User: The target is the cell fate regulator YlbF from Bacillaceae.

Target sequence: MLANIEVIEALEQAEKLGQMIKQSEDFDIYQQRKEDLYLDPKAQELMQNFTNTKDHYEDVQRFGRYHPDYSKIMKEVRTIKRDLDMHDTVAIYKQSETLLQGLLDDVSEIIANSVSENIKAPRDGVALKDTGSGCGCGSGGQCGCQAS

Starting minibinder: DDDDDDEDELARLLAMIFTVLFRTIMEDIPDDFDYGFDDDDDDDEDGGIRSRMRRKLRRFLALV

A model of the two together, with the target as the first chain:
């Protein structure tokens, strides 16, 4: 690892944060709803039907968009998808996924803002360096390098 | 363009942080059921959590 001690500590905090997220309420609910989903025989049937039909659709599409059965398979996939989505156990599982994804999005935003704010001190645009010694966008050049 | 090596290093640090974070979380999320289907009517289907995290990581890597 070429990282400094500070980078190592940041990566350790990232792992610790991941563990804390796995202990969060939203994660627990997600796992509960996932378990309920896999114990529901009707939900499992719907999920298997969707997977099988979707795989078939993808095979047909790869061999030719105008395969003779394309319209039939598309209608079949759409019907199975609707039945899957309307099943209560599937619906509450999808809801828990959305909530957990929201948590992850929020955490990601906080981390990205912290890294760009604290680690980039002084800030390039704030330069602090409006002449090109940093990402002073009016200065030119360096914005391209940092955008890489 | 070399004046801002610290900025490139910070962008790589961010990518490493998210890689560790998402890997840690994905250890307890096995392969998700893939809801993804490109419907020409209304497609907000983003796939499962693993797919969404991979897409988010790709966005952060694009900042690098």
């Amino acid at each position: 690892m070429l990282a400094n001690i500070e980078v190592i500590e940041a990566l350790e905090q990232a792992e610790k944060l991941g563990q804390m997220i796995k202990q969060s309420e939203d994660f627990d609910i997600y796992q509960q709803r996932k378990e309920d989903l896999y114990l529901d025989p009707k939900a499992q049937e719907l999920m298997q039907n969707f997977t099988n039909t979707k795989d078939h659709y993808e095979d047909v599409q790869r061999f030719g968009r105008y395969h003779p059965d394309y319209s039939k398979i598309m209608k079949e996939v759409r019907t199975i998808k609707r039945d899957l989505d309307m099943h209560d156990t599937v619906a509450i599982y999808k809801q828990s996924e959305t909530l957990l994804q929201g948590l992850l999005d929020d955490v990601s935003e906080i981390i990205a803002n912290s890294v760009s704010e604290n680690i980039k001190a002084p800030r390039d645009g704030v330069a602090l360096k409006d002449t090109g010694s940093g990402c002073g966008c009016g200065s030119g050049g360096q914005c391209g390098c940092q955008a890489s | 363009d070399d004046d801002d090596d610290d900025e490139d290093e910070l962008a790589r640090l961010l990518a490493m942080i998210f890689t560790v974070l998402f890997r840690t979380i994905m250890e307890d999320i096995p392969d998700d059921f893939d809801y993804g289907f490109d419907d020409d009517d209304d497609d907000d289907e983003d796939g499962g959590i693993r797919s969404r995290m991979r897409r988010k990581l790709r966005r952060f890597l694009a900042l690098v």

All structures and outcomes here come from a prediction model, with no experimental check.

What happens in the first step, with binder mutations D4S, M16I, F22W and I49Q?

Reply: The design comes out behind the start in the prediction, and the model cannot place it reliably. Of the four original residues, only Ile49, in the second helix, has substantial contacts, with target Tyr30, Glu97 and Leu100. Polar glutamine may suit that partly hydrophobic site poorly, though any of the four could contribute.

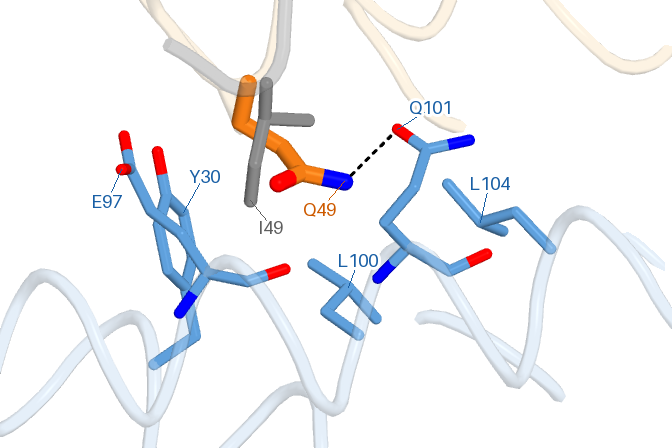
I49Q near target Tyr30, Glu97 and Leu100, with the old side chain gray, the new one orange and target residues blue. Here and below, any dashes link polar atoms that lie close in one sampled model; only those that persist from model to model count as bonds in the text.

User: What about E7L, T24W, F33N and E45V?

Reply: This underperforms in silico, again without a dependable placement. Binder Thr24, in the first helix, lies against target Gly18 and Gln19, where tryptophan may be too bulky. Asparagine also removes the loop ring that meets target Met47, Phe50 and Leu84. Neither cause is isolated.

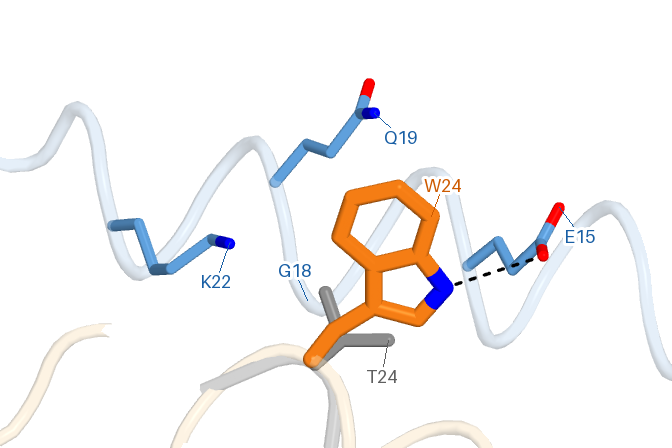
T24W beside target Gly18, Gln19 and Lys22.

User: And D2W with R52Q?

Reply: The prediction is about level. Binder Gln52 rests against target Gln101 as arginine did, and Trp2 only grazes target Ile119. The start remains the best design so far.

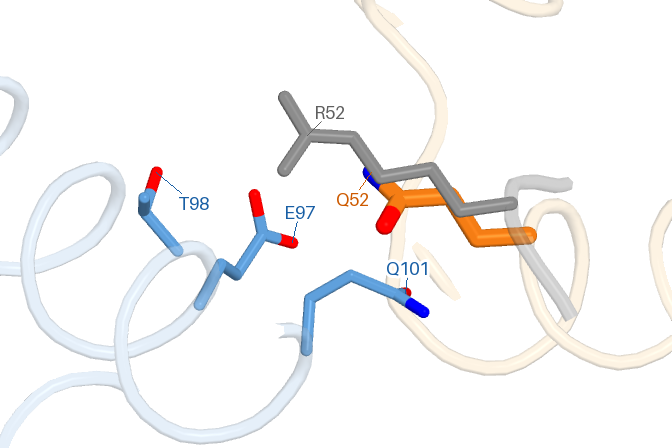
R52Q near target Glu97, Thr98 and Gln101.

User: How do D2P and I49L fare?

Reply: They come out ahead in the prediction, and both carry forward. Binder Leu49 keeps target Tyr30, Glu97 and Leu100, adds Gln101 and makes a backbone hydrogen bond with Glu97, while binder Arg52 loses Gln101. Leucine's shape plausibly fits better, although Pro2, with no lasting contact, could act indirectly.

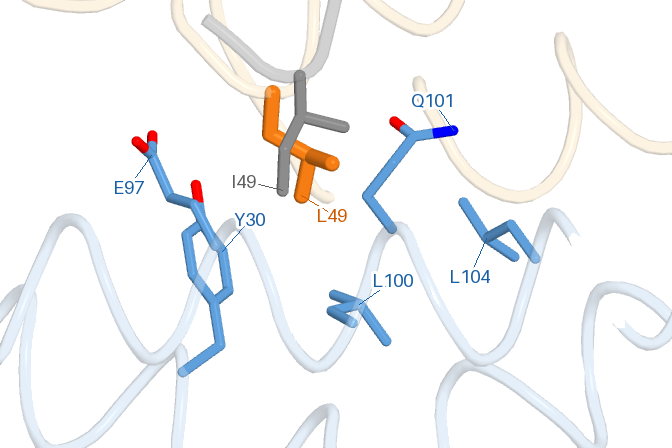
I49L among target Tyr30, Glu97, Leu100 and Gln101.

User: What do I29V, F33P, F37I and E45A do?

Reply: The result roughly matches the best design so far, so none is kept. In the binder's loop, Val29 loses target Tyr30, Pro33 moves to target Leu37 and Tyr93, and Ile37 meets only target Phe50. New hydrogen bonds from binder Asp31 and Asp34 to target Lys34 and Thr51 may offset the smaller side chains.

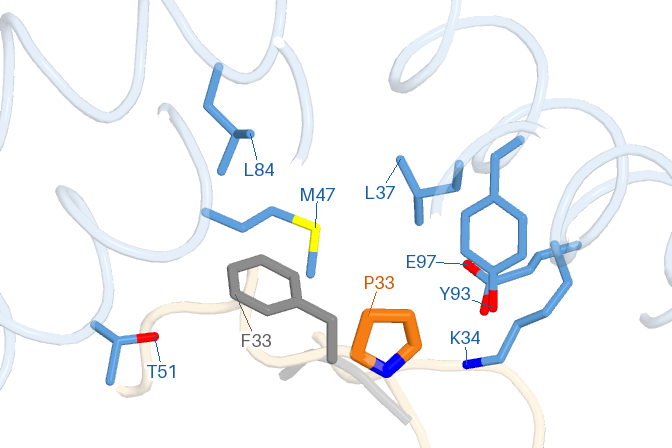
F33P near target Leu37, Met47 and Tyr93.

User: Next are Y35M, G36A, D40E and K56R.

Reply: This set outperforms in silico, and all four stay. Where the binder's Tyr35 met target Tyr93 and Lys94, flexible Met35 reaches the hydrophobic Met47, Leu84 and Tyr93 and makes a backbone hydrogen bond with Lys81. Binder Ala36 preserves a backbone bond with target Lys54, and Glu40 skims target Gln61. Binder Arg56 keeps the salt bridge to target Asp105 and adds Gln101. The credit cannot be divided.

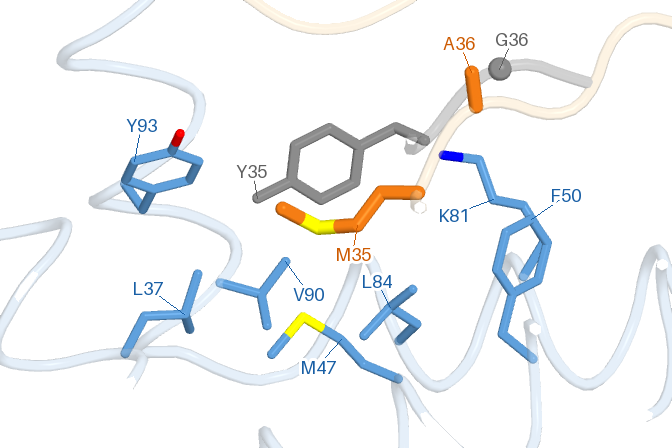
Y35M and G36A near target Met47, Lys81, Leu84 and Tyr93.

User: What about E7I and F33I?

Reply: Little changes in the prediction, and neither is adopted. Binder Ile33 holds target Lys34, Leu37, Tyr38 and Tyr93 but gives up Met47, suggesting that an aromatic ring is optional here. Binder position 7 stays clear of the target.

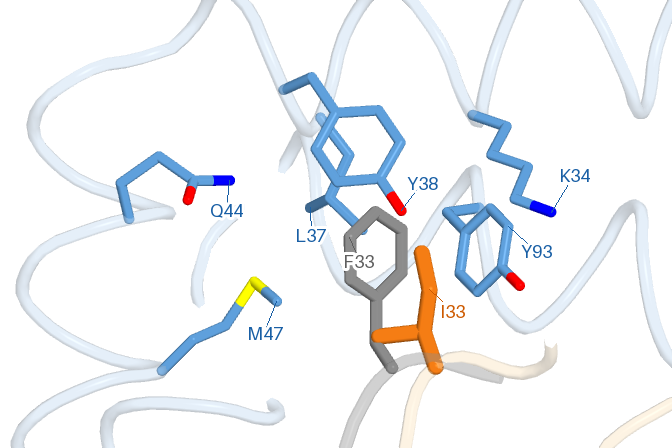
F33I near target Lys34, Leu37, Tyr38 and Tyr93.

User: And F18K with F37Y?

Reply: The pair falls behind in the prediction. Binder Phe18 covered target Ser108 and Ile111, whereas lysine only brushes Ser108. Binder Tyr37 keeps most of phenylalanine's partners, trading target Met74 for Lys54. A charge beside hydrophobic Ile111 seems the likelier cost, but the added hydroxyl could matter too.

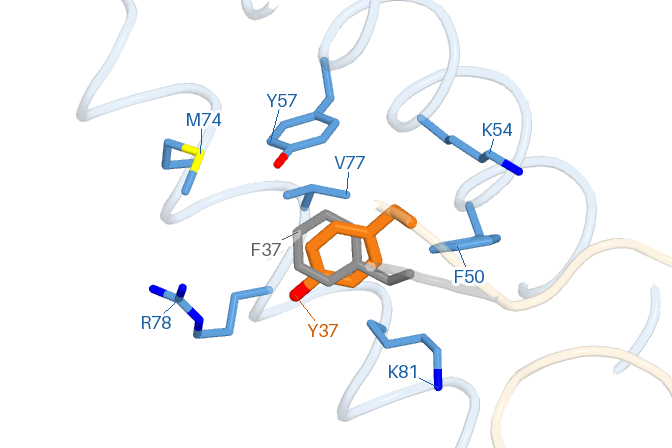
F37Y among target Phe50, Lys54, Tyr57 and Val77.

User: How about L10I, M16Y, E27D and D31G?

Reply: These underperform by a wide margin in silico. The shorter binder Asp27 loses the salt bridge to target Lys22, and binder Phe33 loses target Leu37 and Tyr93, perhaps because Gly31 loosens the loop. Binder Ile10 retains target Val115 and Ile119, and Tyr16 settles against target Leu11. These changes do not clearly explain so large a drop.

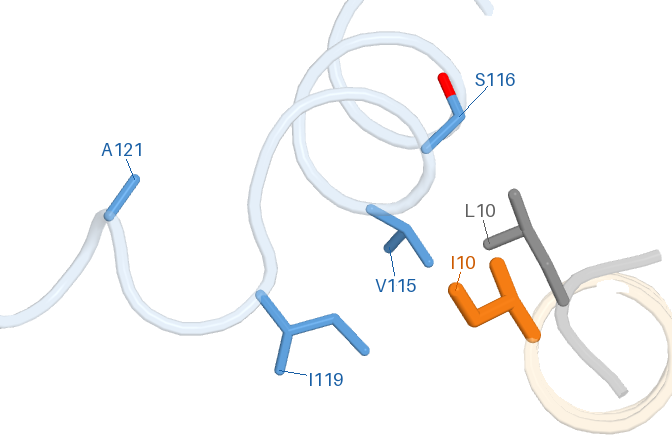
L10I beside target Val115 and Ile119.

User: What happens with L10E, L21V and D38G?

Reply: The prediction puts this design behind. Binder Glu10 loses target Ile119 and only grazes Val115, while Gly38 brushes target Lys54. Binder Val21 meets target Ala14 instead of Leu17; valine is shorter than leucine and less suited to helices. This step alone cannot separate the effects.

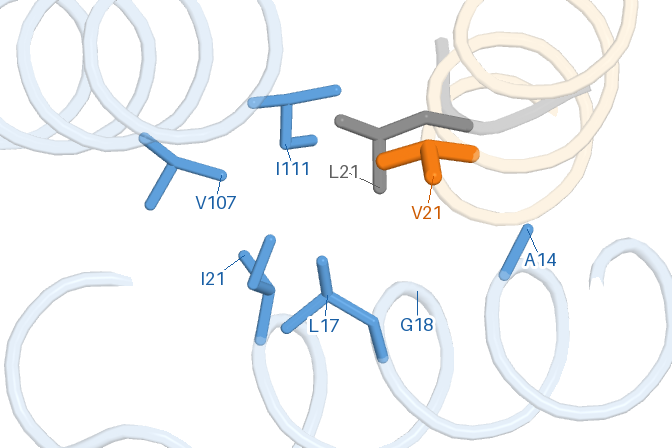
L21V near target Ala14 and Leu17.

User: And L13K, A36E, E45M and R56K?

Reply: They underperform in silico, even though binder Glu36 gains salt bridges to target Lys81 and Lys94. Binder Lys56 keeps target Asp105 but loses Gln101, Lys13 puts a charge beside hydrophobic target Val7, and Met45 finds no partner. Those costs may outweigh the new charge pairs.

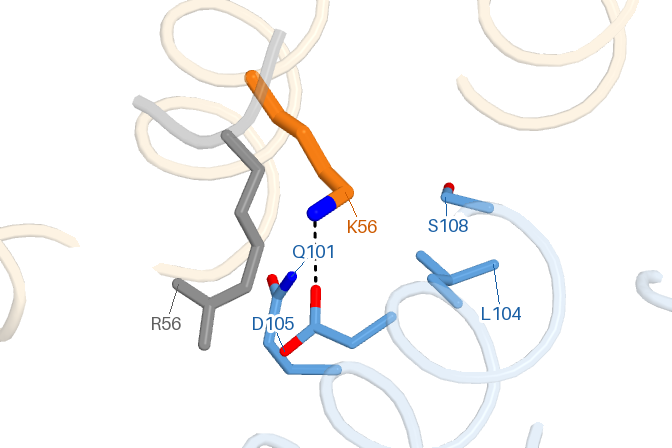
R56K near target Gln101 and Asp105.

User: What about L10E, D41E and G47L?

Reply: This combination comes out ahead in the prediction and becomes the best design so far. Binder Glu10 gives up target Ile119 but lies against Val115 and hydrogen bonds to Ser116, while binder Glu7 bonds to target Asn118. In the binder's loop, Leu47 gains a backbone hydrogen bond with target Lys94, and Glu41 makes no lasting contact. L10E also appeared in a losing set, so its companions evidently matter.

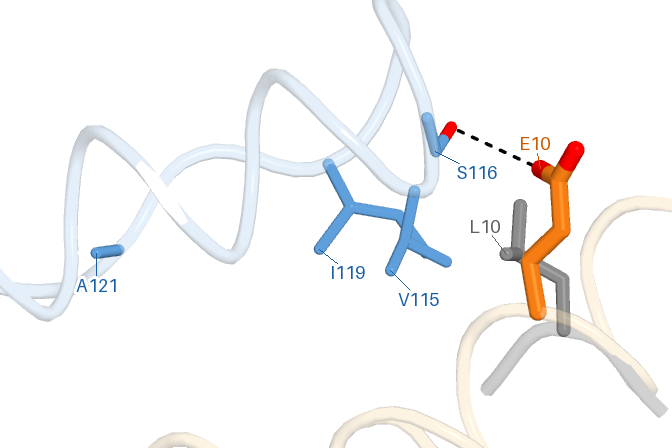
L10E near target Val115, Ser116 and Ile119.

User: How do V20T and L21V do?

Reply: In silico, they underperform. The more polar binder Thr20 loses target Leu11, and Val21 again swaps target Leu17 for Ala14. The hydrogen bonds from binder Glu7 and Glu10 also disappear. With L21V in two losing sets, leucine's reach probably helps, though it is never changed alone.

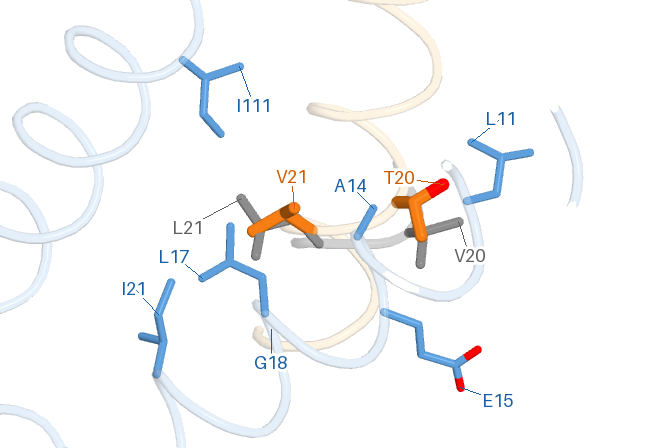
V20T and L21V near target Leu11, Ala14 and Leu17.

User: What follows from A11V, L49K and R52N?

Reply: The design lands far behind in the prediction, and the binder shifts position. Its Lys49 keeps none of leucine's contacts, Asn52 loses target Thr98 and Gln101, and Val11 loses a faint touch with target Ile119. Alongside the I49Q set, this suggests position 49 needs a hydrophobic side chain.

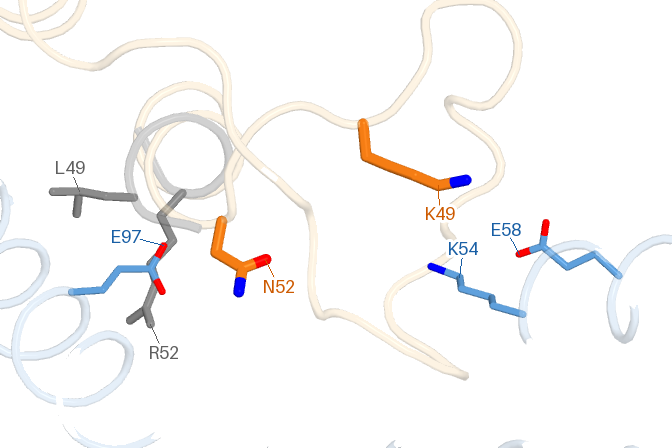
L49K and R52N with target Lys54, Glu58 and Glu97, the old binder overlaid on the new pose.

User: And L14Y with F37I?

Reply: It is about even in silico, so neither is kept. Binder Tyr14 retains target Ile111, Ala112 and Ile119 but loses Val115. Binder Ile37 keeps target Phe50, Tyr57, Val77 and Lys81, dropping Lys54. Binder Phe18 loses its contacts without evident cost, so F18K's trouble, if any, may have been its charge.

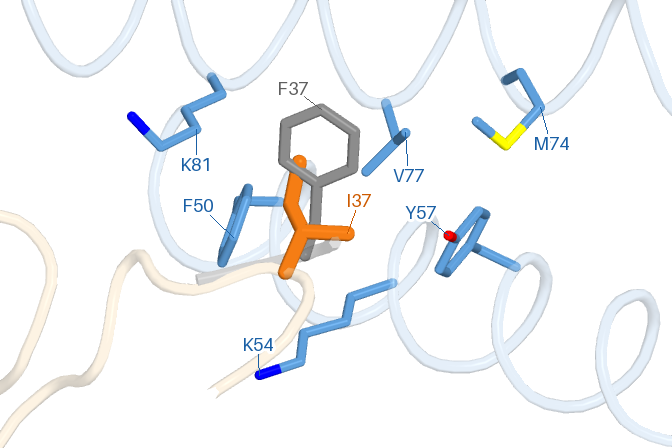
F37I among target Phe50, Tyr57, Val77 and Lys81.

User: What if F37I comes with E7L?

Reply: Again the prediction is essentially unchanged, and the best design so far stands. Binder Leu7 exchanges the hydrogen bond to target Asn118 for nonpolar contact with Ile119. Binder Ile37 keeps the same partners as in the previous step, so a branched hydrophobic residue seems adequate there.

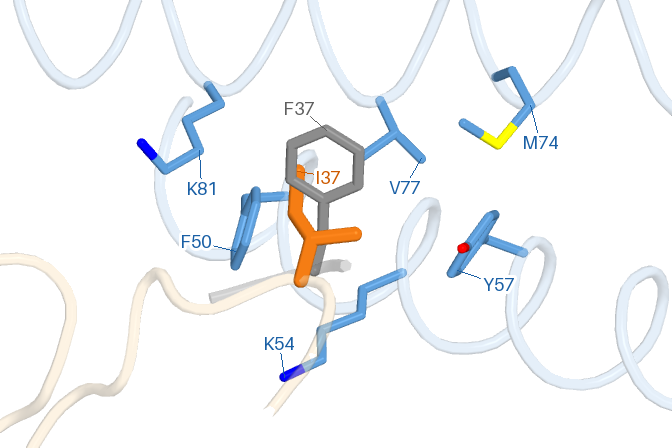
F37I near target Phe50, Lys54 and Tyr57.

User: What about E9Q, E10R, A36P and F60M?

Reply: This set underperforms heavily in silico. Binder Gln9 gains target Met1 and Leu2, but Arg10 abandons target Val115 and Ser116 for Ile119. Binder Pro36 loses the backbone hydrogen bond with target Lys54, possibly because proline has no amide hydrogen. Binder Met60 loses the contacts phenylalanine made with target Ile119 and Pro122. Several losses may combine.

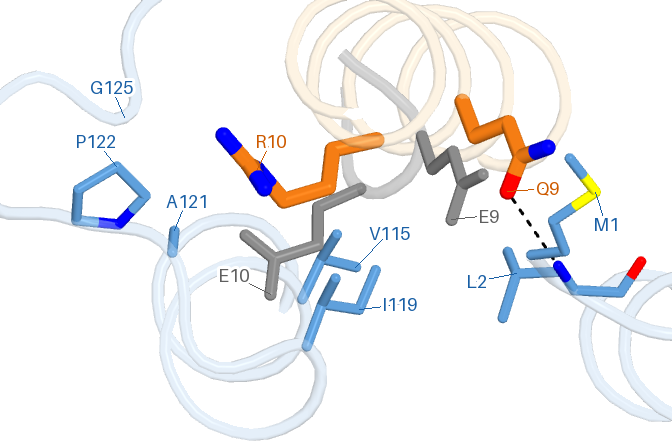
E9Q and E10R near target Met1, Leu2, Val115 and Ile119.

User: Which design is best overall, and what does this target want?

Reply: The best combines D2P, L10E, Y35M, G36A, D40E, D41E, G47L, I49L and K56R. It comes out far ahead of the start in the prediction, with a confidently modelled interface.

Final sequence: DPDDDDEDEEARLLAMIFTVLFRTIMEDIPDDFDMAFDDEEDDDEDLGLRSRMRRRLRRFLALV

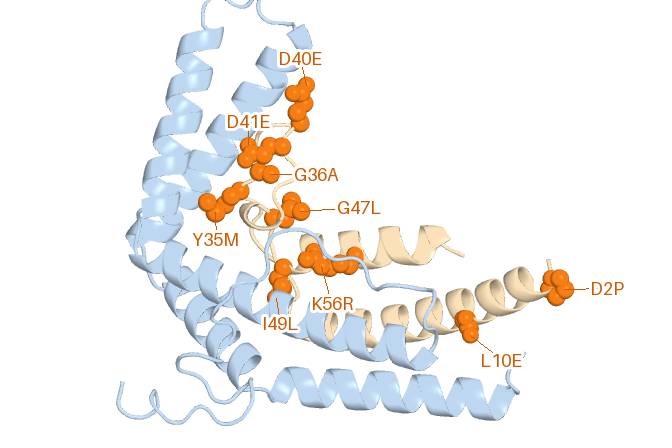
The final complex, with the target pale blue, the binder pale orange and side chains that differ from the start as orange spheres.

The predictions favor a hydrophobic face on the binder's first helix: Leu14 and Phe18 by target Ile111, Val20 by target Leu11, and Leu21 by target Leu17. At its edges, binder Glu10 bonds to target Ser116 and Asp28 pairs with target Lys22.

In the binder's loop, they favor nonpolar residues at 33, 35 and 37 around target Phe50, with isoleucine tolerated at 33 and 37, and backbone bonds from positions 36 and 47 to target Lys54 and Lys94.

On the binder's second helix, they favor Leu49 against target Tyr30 and Leu100, Phe60 against target Ile119 and Pro122, and arginines at 55, 56 and 59 facing target Asp124, with Arg56 also reaching Asp105.

The changes to avoid are inferred from grouped mutations: polar or charged residues at binder position 49, lysine at 13 or 18, valine at 21, a bulky residue at 24 and proline at 36.